# Notebook: a nanobody against TsaE

The target was the tRNA threonylcarbamoyladenosine biosynthesis protein TsaE from Eubacteriales, a protein that helps make a modified base found in many tRNAs. The binder was a nanobody, numbered here sequentially along the chain rather than by an antibody scheme.

Target: MIEELPLIPIETKETHSPEETESLGAYVGETYPDTQVIALLGELGAGKTAFVRGLARQRQTVDQVSSPTYAIVNEYRGKRPICHFDMYRITDSDSLYDIGWEDYLSSGGLCVVEWSENILDALPEGTLFVRIEKTGEQSRRITLLKKEGEGC

Starting design: QVQLQESGGGLVQAGGSLRLSCAASGGYESIVVMAWFRQAPGKAREFAAGINLLDGITDYEDSVKGRFTISRDNAKNTMYLQMNSLKPEDTAVYYCAARTVFSRGSLFSEYKMNYWGKGTQVTVSS

Co-folded model of the target and the binder:
Amino acid sequence: MIEELPLIPIETKETHSPEETESLGAYVGETYPDTQVIALLGELGAGKTAFVRGLARQRQTVDQVSSPTYAIVNEYRGKRPICHFDMYRITDSDSLYDIGWEDYLSSGGLCVVEWSENILDALPEGTLFVRIEKTGEQSRRITLLKKEGEGC
Amino acid sequence: QVQLQESGGGLVQAGGSLRLSCAASGGYESIVVMAWFRQAPGKAREFAAGINLLDGITDYEDSVKGRFTISRDNAKNTMYLQMNSLKPEDTAVYYCAARTVFSRGSLFSEYKMNYWGKGTQVTVSS
Repeated sequence: MIEELPLIPIETKETHSPEETESLGAYVGETYPDTQVIALLGELGAGKTAFVRGLARQRQTVDQVSSPTYAIVNEYRGKRPICHFDMYRITDSDSLYDIGWEDYLSSGGLCVVEWSENILDALPEGTLFVRIEKTGEQSRRITLLKKEGEGC
Repeated sequence: QVQLQESGGGLVQAGGSLRLSCAASGGYESIVVMAWFRQAPGKAREFAAGINLLDGITDYEDSVKGRFTISRDNAKNTMYLQMNSLKPEDTAVYYCAARTVFSRGSLFSEYKMNYWGKGTQVTVSS
């Protein structure tokens, strides 16, 4: 099992409201339309749900975005669907297999993953990492990262 | 690359307080863990306190729990160590350390730290 994954920042943005963070999510969805997996990094309350609302808006999904903290996966349906995962409780490969992770990866939709450090060895090539840091009450620093060695 | 600069060390009487700062430059957005290690005279360098910058989880060596508090200010790219109720045995050089490799779990092992500050002396007199 891979314990470490070197990441290289590719872009950093500042936002000053939840609405700006949502717009950045839409921007990322538009800019990286072929990405299979977006891995979200950030503490509770950092703005991950607002970011996912932006992704959902860009993809024109129909379900309301919410935290999947206890559900493990929320599906946001539409012609370009999003599956939004919280991997906090996924501690081994059997648990990951049981939730159908490979089937979601093959589905053609976007997988948005929280707690991706629990599934480092299951993240595909081209996974986009999005780090969200609280820098003030309404402000955030959002950094896009990729695995070291993945080309531009 | 990442550079770490400690400040806030000095001489203080037992029972007193100090606040250490560690300012990060040259790649703060890549740092996933920051920690304080300390080295008392004639002893090995040991973990004192750490923070996982991705989820905010902190950890402390048992001898400093309840007396030391680690915190951060992301806008200033700075980590702090508030040290209260200082004892003579807290006398040491305190080093700021950072880790930039994303990994499973919250690990504050010395050998996993990629970057180190030069250290700041804390001396607690009786």

Structures and outcomes alike were computed, not measured: each reported effect rests on how a structure prediction model scored the interface.

In the starting model, the binder's CDR3 lay along the target's first loop. Phe102 paired backbone to backbone with target Leu5 and sat among target Leu7, Leu41, Leu120 and Phe129. Arg104 paired similarly with target Glu3, while its side chain hydrogen-bonded to the backbone of target Thr91 and Asn118. In CDR2, Leu54 covered target Leu41 and Arg131, and Asp55 lay near target Glu117, which is also negative. The backbones of Glu29 and Ile31 in CDR1 hydrogen-bonded to target Arg131. Framework residues Arg72, Asn74 and Asn77 reached target Glu43, Lys134 and Arg141.

## Leucine in place of Ile31

This variant put leucine in place of Ile31 in CDR1, where the old residue's backbone hydrogen-bonded to target Arg131. What followed for predicted binding was impairment, so the baseline stayed as it was. Leu31 could not be placed reliably in the model. The two side chains are similar in size and greasiness, and the contacts do not explain the loss.

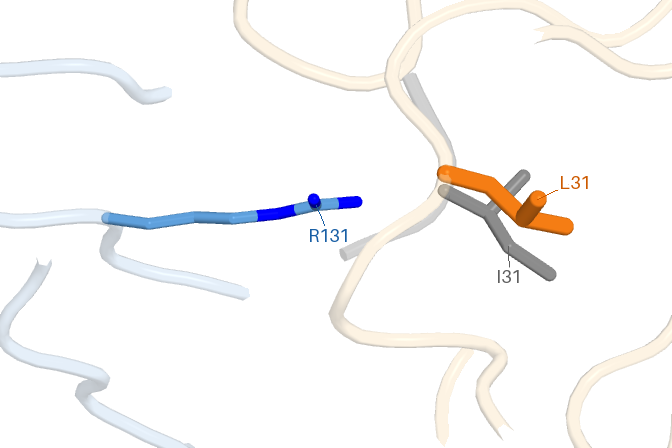
Leucine in place of Ile31, with the old side chain gray, the new one orange and target Arg131 blue. Dashes in these pictures mark polar contacts in a single prediction; the text counts only contacts that most of the models share.

## Tyrosine in place of Asp55

Next came tyrosine in place of Asp55 in CDR2, whose negative charge sat close to target Glu117. It was predicted to help binding to the target, and by a large margin; the variant became the new baseline. Tyr55 lay against target Leu41, Gly42, Trp115 and Glu117, and hydrogen-bonded to Glu117. The likely reason is that a repelling charge gave way to an aromatic ring with a polar end.

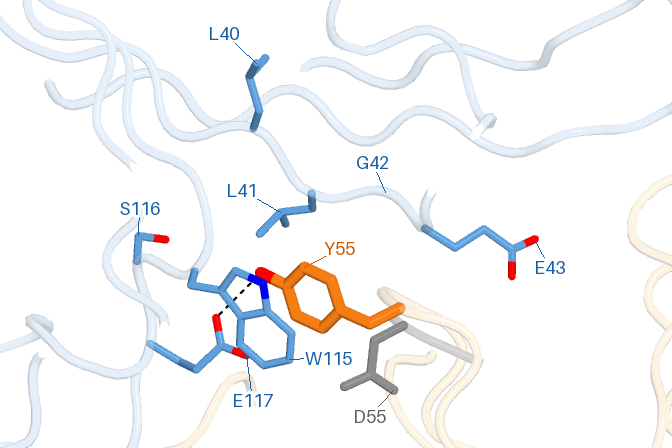
Tyrosine in place of Asp55, beside target Leu41, Gly42, Trp115 and Glu117.

## Tryptophan in place of Tyr28 and Phe102

Two replacements were made together: tryptophan for Tyr28 in CDR1, which touched target Arg141, and tryptophan for Phe102 in CDR3, which sat among target Leu5, Leu7, Leu41, Leu120 and Phe129. The resulting binder was predicted to grip the target about as firmly as the baseline, which was kept. Trp102 preserved its predecessor's contacts, and Trp28 hydrogen-bonded to target Glu133, but Arg104 lost its bond to the backbone of target Asn118. Gains and losses may have offset each other.

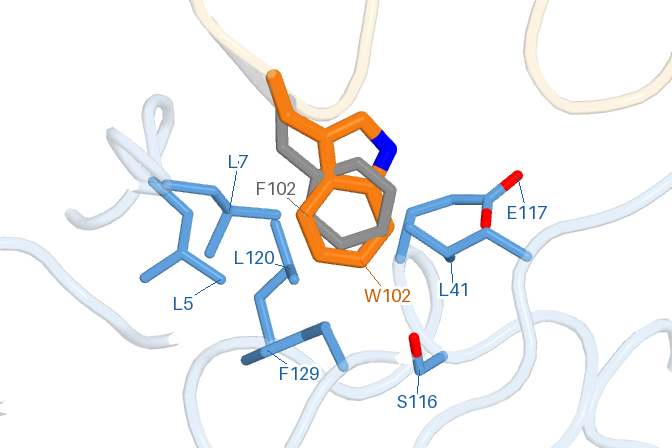
Tryptophan in place of Phe102, among target Leu5, Leu7, Leu120 and Phe129.

## Tyrosine in place of Ile31, asparagine in place of Lys112

This variant paired tyrosine in place of Ile31 with asparagine in place of Lys112, at the end of CDR3. Ile31 offered its backbone to target Arg131; Lys112 made only marginal contact with target Glu4. The predicted consequence for binding was impairment, and the baseline stood. Both positions kept their contacts, but neighboring Tyr28 and Glu29 lost theirs with target Arg141 and Pro9. The bulkier Tyr31 may have disturbed CDR1, though the pairing leaves the blame unassigned.

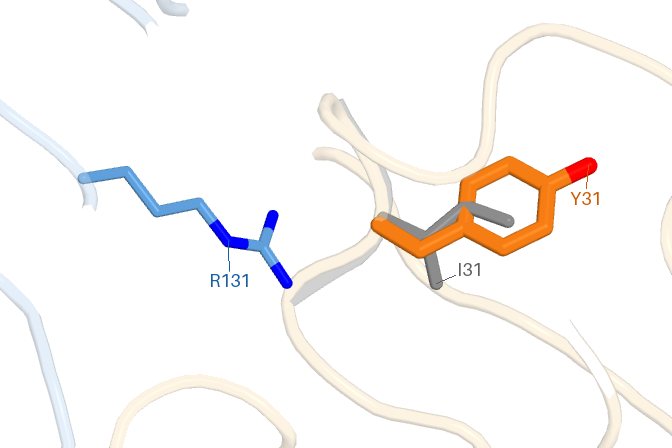
Tyrosine in place of Ile31, near target Arg131.

## Tyrosine in place of Val101

Val101, in CDR3, rested on target Glu4 before tyrosine took its place. This replacement was predicted to hurt binding to the target, so the baseline did not change. Tyr101 touched target Pro6 as well as Glu4, yet Ser103 lost its contact with Glu4 and Arg104 its hydrogen bond to the backbone of Asn118. The larger side chain probably cost its neighbors more than it gained.

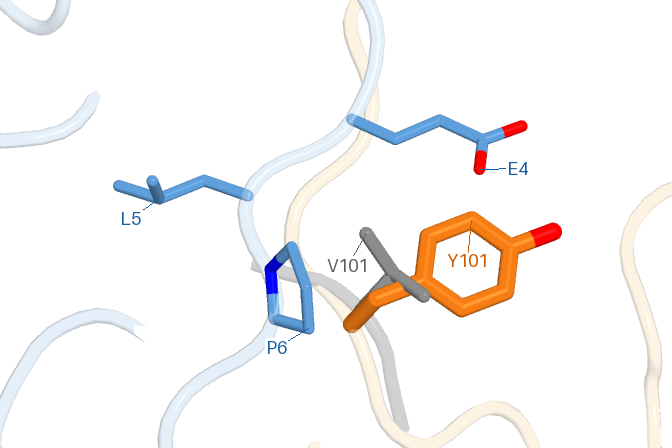
Tyrosine in place of Val101, beside target Glu4, Leu5 and Pro6.

## Glycine in place of Tyr55

Glycine in place of Tyr55 removed the side chain that lay on target Leu41, Gly42, Trp115 and Glu117 and hydrogen-bonded to Glu117. The variant was predicted to grip the target far less firmly than the baseline, which kept its tyrosine. The model gave no dependable position for Gly55. Having no side chain, glycine could replace neither the ring nor its polar group, which probably accounts for the loss.

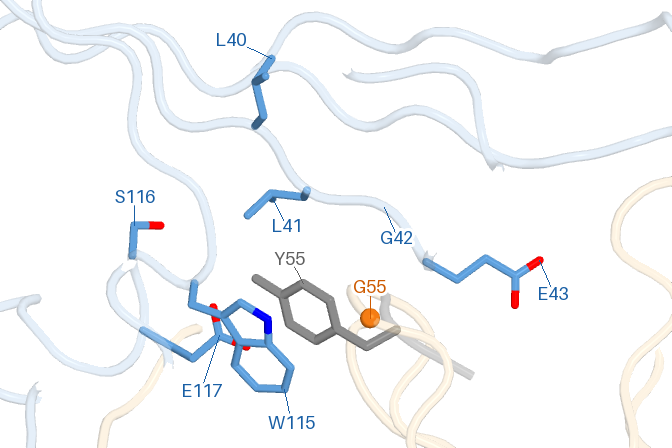
Glycine in place of Tyr55, near target Leu41, Trp115 and Glu117.

## Leucine in place of Ile31, asparagine in place of Thr100

Leucine in place of Ile31 was now tried on the Tyr55 background, together with asparagine in place of Thr100 in CDR3. Ile31 held target Arg131 through its backbone; Thr100 had no steady contact with the target. For predicted binding, the result was enhancement, and both replacements passed into the new baseline. Leu31 kept the backbone bond, and Asn100 still had no steady partner. Asn74 gained contact with target Glu133 and Arg104 with Asn118, while Tyr28 and Glu29 lost contacts. The contacts do not show which replacement helped, or why.

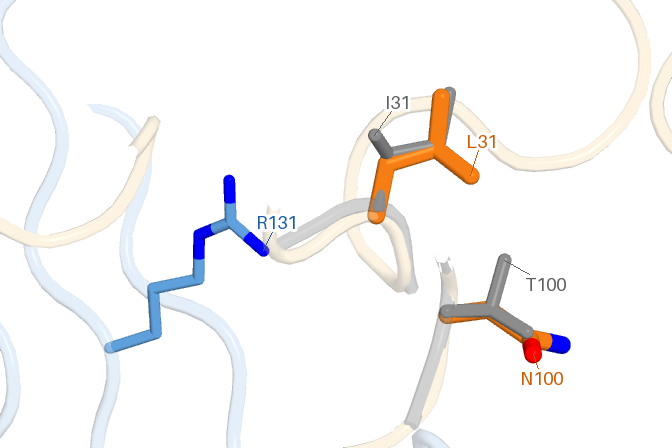
Leucine in place of Ile31 and asparagine in place of Thr100, with target Arg131 drawn.

## Valine in place of Arg104

Valine in place of Arg104 changed a CDR3 residue that paired with target Glu3 through its backbone, while its long side chain lay on target Asn118 and hydrogen-bonded to that residue's backbone. The replacement was predicted to hurt binding badly, and the baseline was retained. Val104 kept the pairing with Glu3 and touched target Leu120, but lost the bond to Asn118. Valine is short and has no polar group to restore it, a likely cause of the drop.

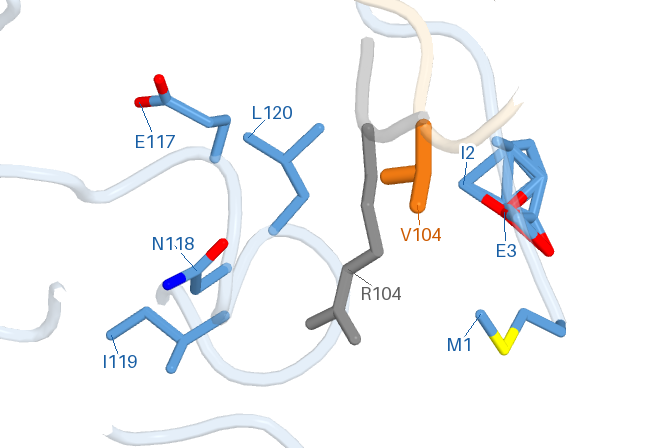
Valine in place of Arg104, near target Glu3, Asn118 and Leu120.

## Aspartate in place of Gly56, serine in place of Arg104

Here aspartate replaced Gly56 in CDR2, which only grazed target Glu43, and serine replaced Arg104, with its contacts to target Glu3 and Asn118. This binder was predicted to grip the target far less firmly than the baseline, which remained in place. Asp56 brought a negative charge against Glu43, and Ser104 kept only the backbone pairing with Glu3. Added repulsion and a lost arginine could both have contributed; their shares cannot be separated.

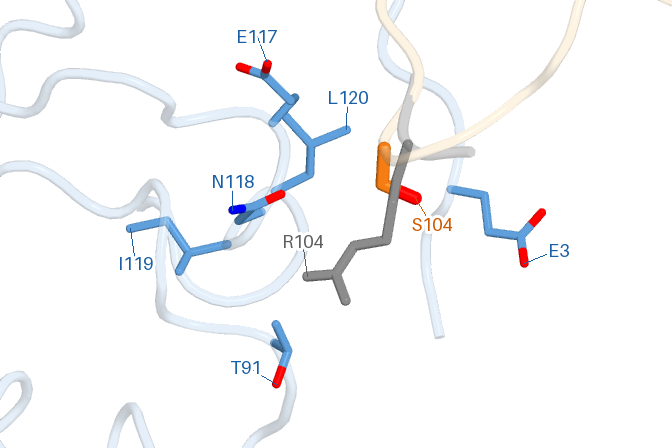
Serine in place of Arg104, near target Glu3, Thr91 and Asn118.

## Threonine in place of Val101

Threonine in place of Val101 put a polar side chain of similar size where valine had rested on target Glu4. For predicted binding there was no net effect, and valine stayed in the baseline. Thr101 hydrogen-bonded to Glu4 and also touched target Pro6. The new bond may simply have offset the loss of some greasy surface.

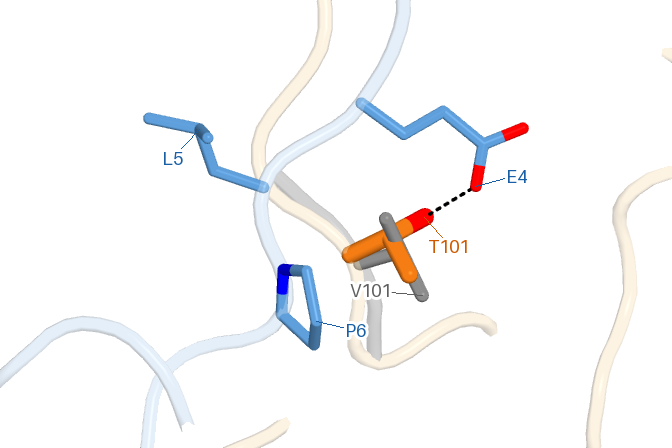
Threonine in place of Val101, beside target Glu4, Leu5 and Pro6.

## Isoleucine in place of Phe102

Isoleucine in place of Phe102 exchanged an aromatic ring for a smaller, branched side chain in the greasy patch formed by target Leu5, Leu7, Leu41, Leu120 and Phe129. Predicted binding to the target hardly changed, and the baseline kept Phe102. Ile102 retained the backbone pairing with Leu5 but touched only Leu7 and Leu120 with its side chain. Val101 gained contact with target Leu5 and Pro6, which may have made up the difference.

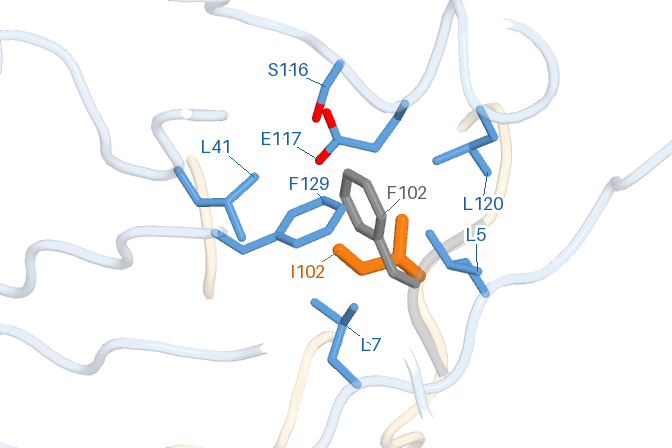
Isoleucine in place of Phe102, among target Leu5, Leu7, Leu120 and Phe129.

## Serine in place of Leu31, phenylalanine in place of Tyr55

Serine replaced Leu31, whose backbone bonded to target Arg131, and phenylalanine replaced Tyr55, which lay on target Trp115 and hydrogen-bonded to Glu117. Compared with the baseline, the variant was predicted to grip the target far less firmly, and neither replacement was kept. Neither new residue could be placed with confidence. Phenylalanine keeps the ring but lacks tyrosine's hydroxyl, which may have mattered; the change at position 31 prevents a firm conclusion.

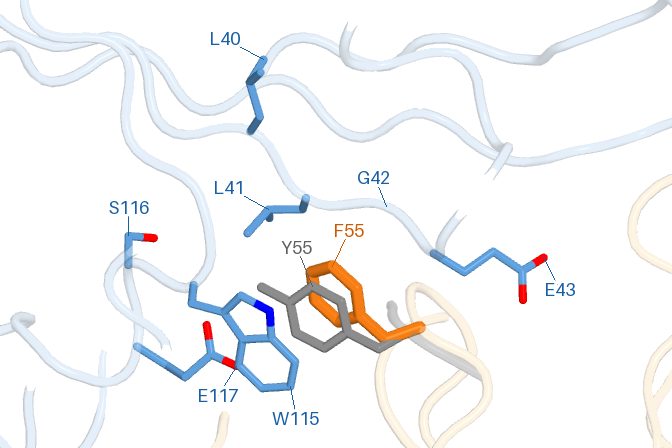
Phenylalanine in place of Tyr55, laid onto the earlier design's pose near target Trp115 and Glu117.

## Methionine in place of Leu54

Methionine in place of Leu54 altered the CDR2 residue that covered target Leu41 and Arg131 and paired backbone to backbone with Glu43. The predicted result was impairment, so leucine stayed in the baseline. Met54 kept all those contacts and added a backbone bond to target Gly42. The contacts therefore do not explain the loss.

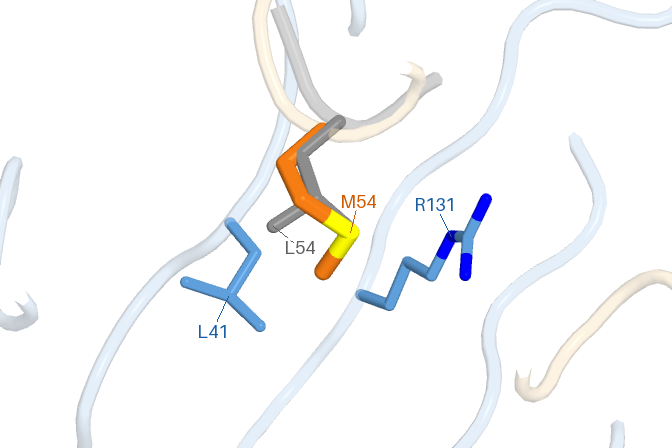
Methionine in place of Leu54, beside target Leu41 and Arg131.

## Serine in place of Tyr55, arginine in place of Lys112

Serine took the place of Tyr55, with its contacts to target Trp115 and Glu117, and arginine that of Lys112, which now formed a salt bridge with target Glu4. Together they were predicted to hurt binding, and the baseline was left alone. Arg112 kept the salt bridge, but Ser55 only grazed target Glu43. Phe102 and Arg104 also lost contacts, with Ser116 and Asn118. The small serine is the likelier cause, though the pair was not split.

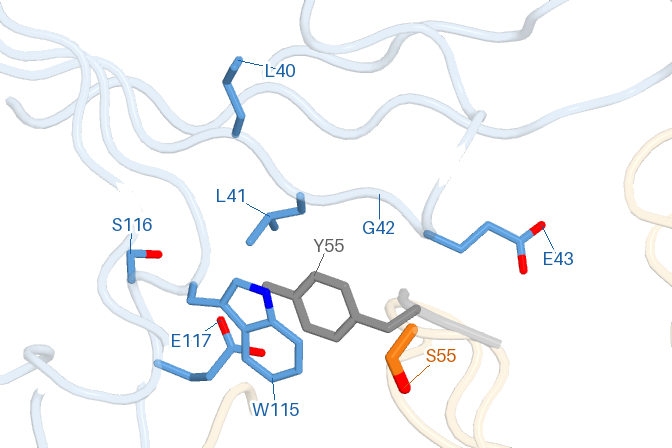
Serine in place of Tyr55, near target Glu43, Trp115 and Glu117.

## Leucine in place of Phe102

Leucine in place of Phe102 again swapped the ring in the greasy patch for a smaller side chain. The variant was predicted to grip the target more firmly than the baseline, and it became the new one. Leu102 kept the backbone pairing with target Leu5 and the contacts with Leu5, Leu7, Glu117, Leu120 and Phe129, giving up those with Leu41 and Ser116. A flexible, greasy side chain may simply suit this patch better.

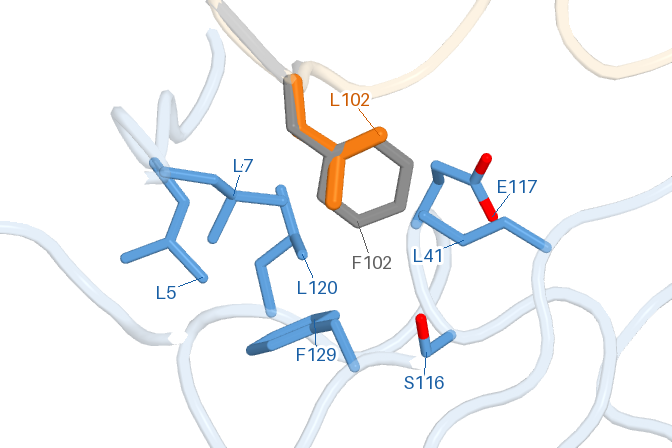
Leucine in place of Phe102, among target Leu5, Leu7, Leu120 and Phe129.

## The final design

That last variant was the best overall, and was predicted to bind far better than the starting design. It carries Leu31, Tyr55, Asn100 and Leu102.

Final design: QVQLQESGGGLVQAGGSLRLSCAASGGYESLVVMAWFRQAPGKAREFAAGINLLYGITDYEDSVKGRFTISRDNAKNTMYLQMNSLKPEDTAVYYCAARNVLSRGSLFSEYKMNYWGKGTQVTVSS

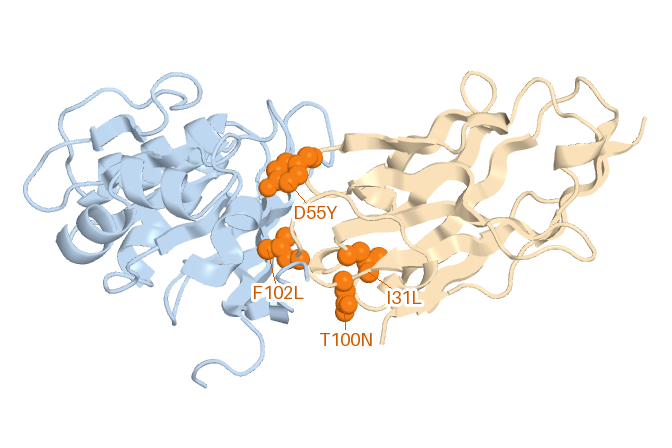
The whole final complex, with the target pale blue, the binder pale orange and the side chains that differ from the start as orange spheres.

## What this target wants from a binder

The predictions favor tyrosine at position 55, facing target Trp115 and Glu117. Aspartate and glycine there were both far worse; serine and phenylalanine also lost ground, but only in company with other replacements. Position 104 wants arginine, whose long polar side chain reaches the backbone of target Thr91 and Asn118. Valine lost much of the predicted binding, and serine did too, alongside a second change.

Position 102 needs a greasy side chain for the patch around target Leu7, Leu120 and Phe129. Leucine was favored, phenylalanine and isoleucine were about equal, and tryptophan, tested with another change, brought no gain. At position 101, valine or threonine suits target Glu4 better than bulky tyrosine. Leucine is preferred over methionine at position 54, for reasons the contacts do not reveal.

Position 31 works through its backbone on target Arg131, and its best side chain is unsettled: leucine looked worse alone on the starting design but was part of a better pair later. A positive residue at 112 can pair with target Glu4, as Arg72 does with Glu43. With Glu43 and Glu117 also at the interface, negative charges facing them are best avoided; the aspartate at 55 supports this most directly, while the one at 56 was never tested alone.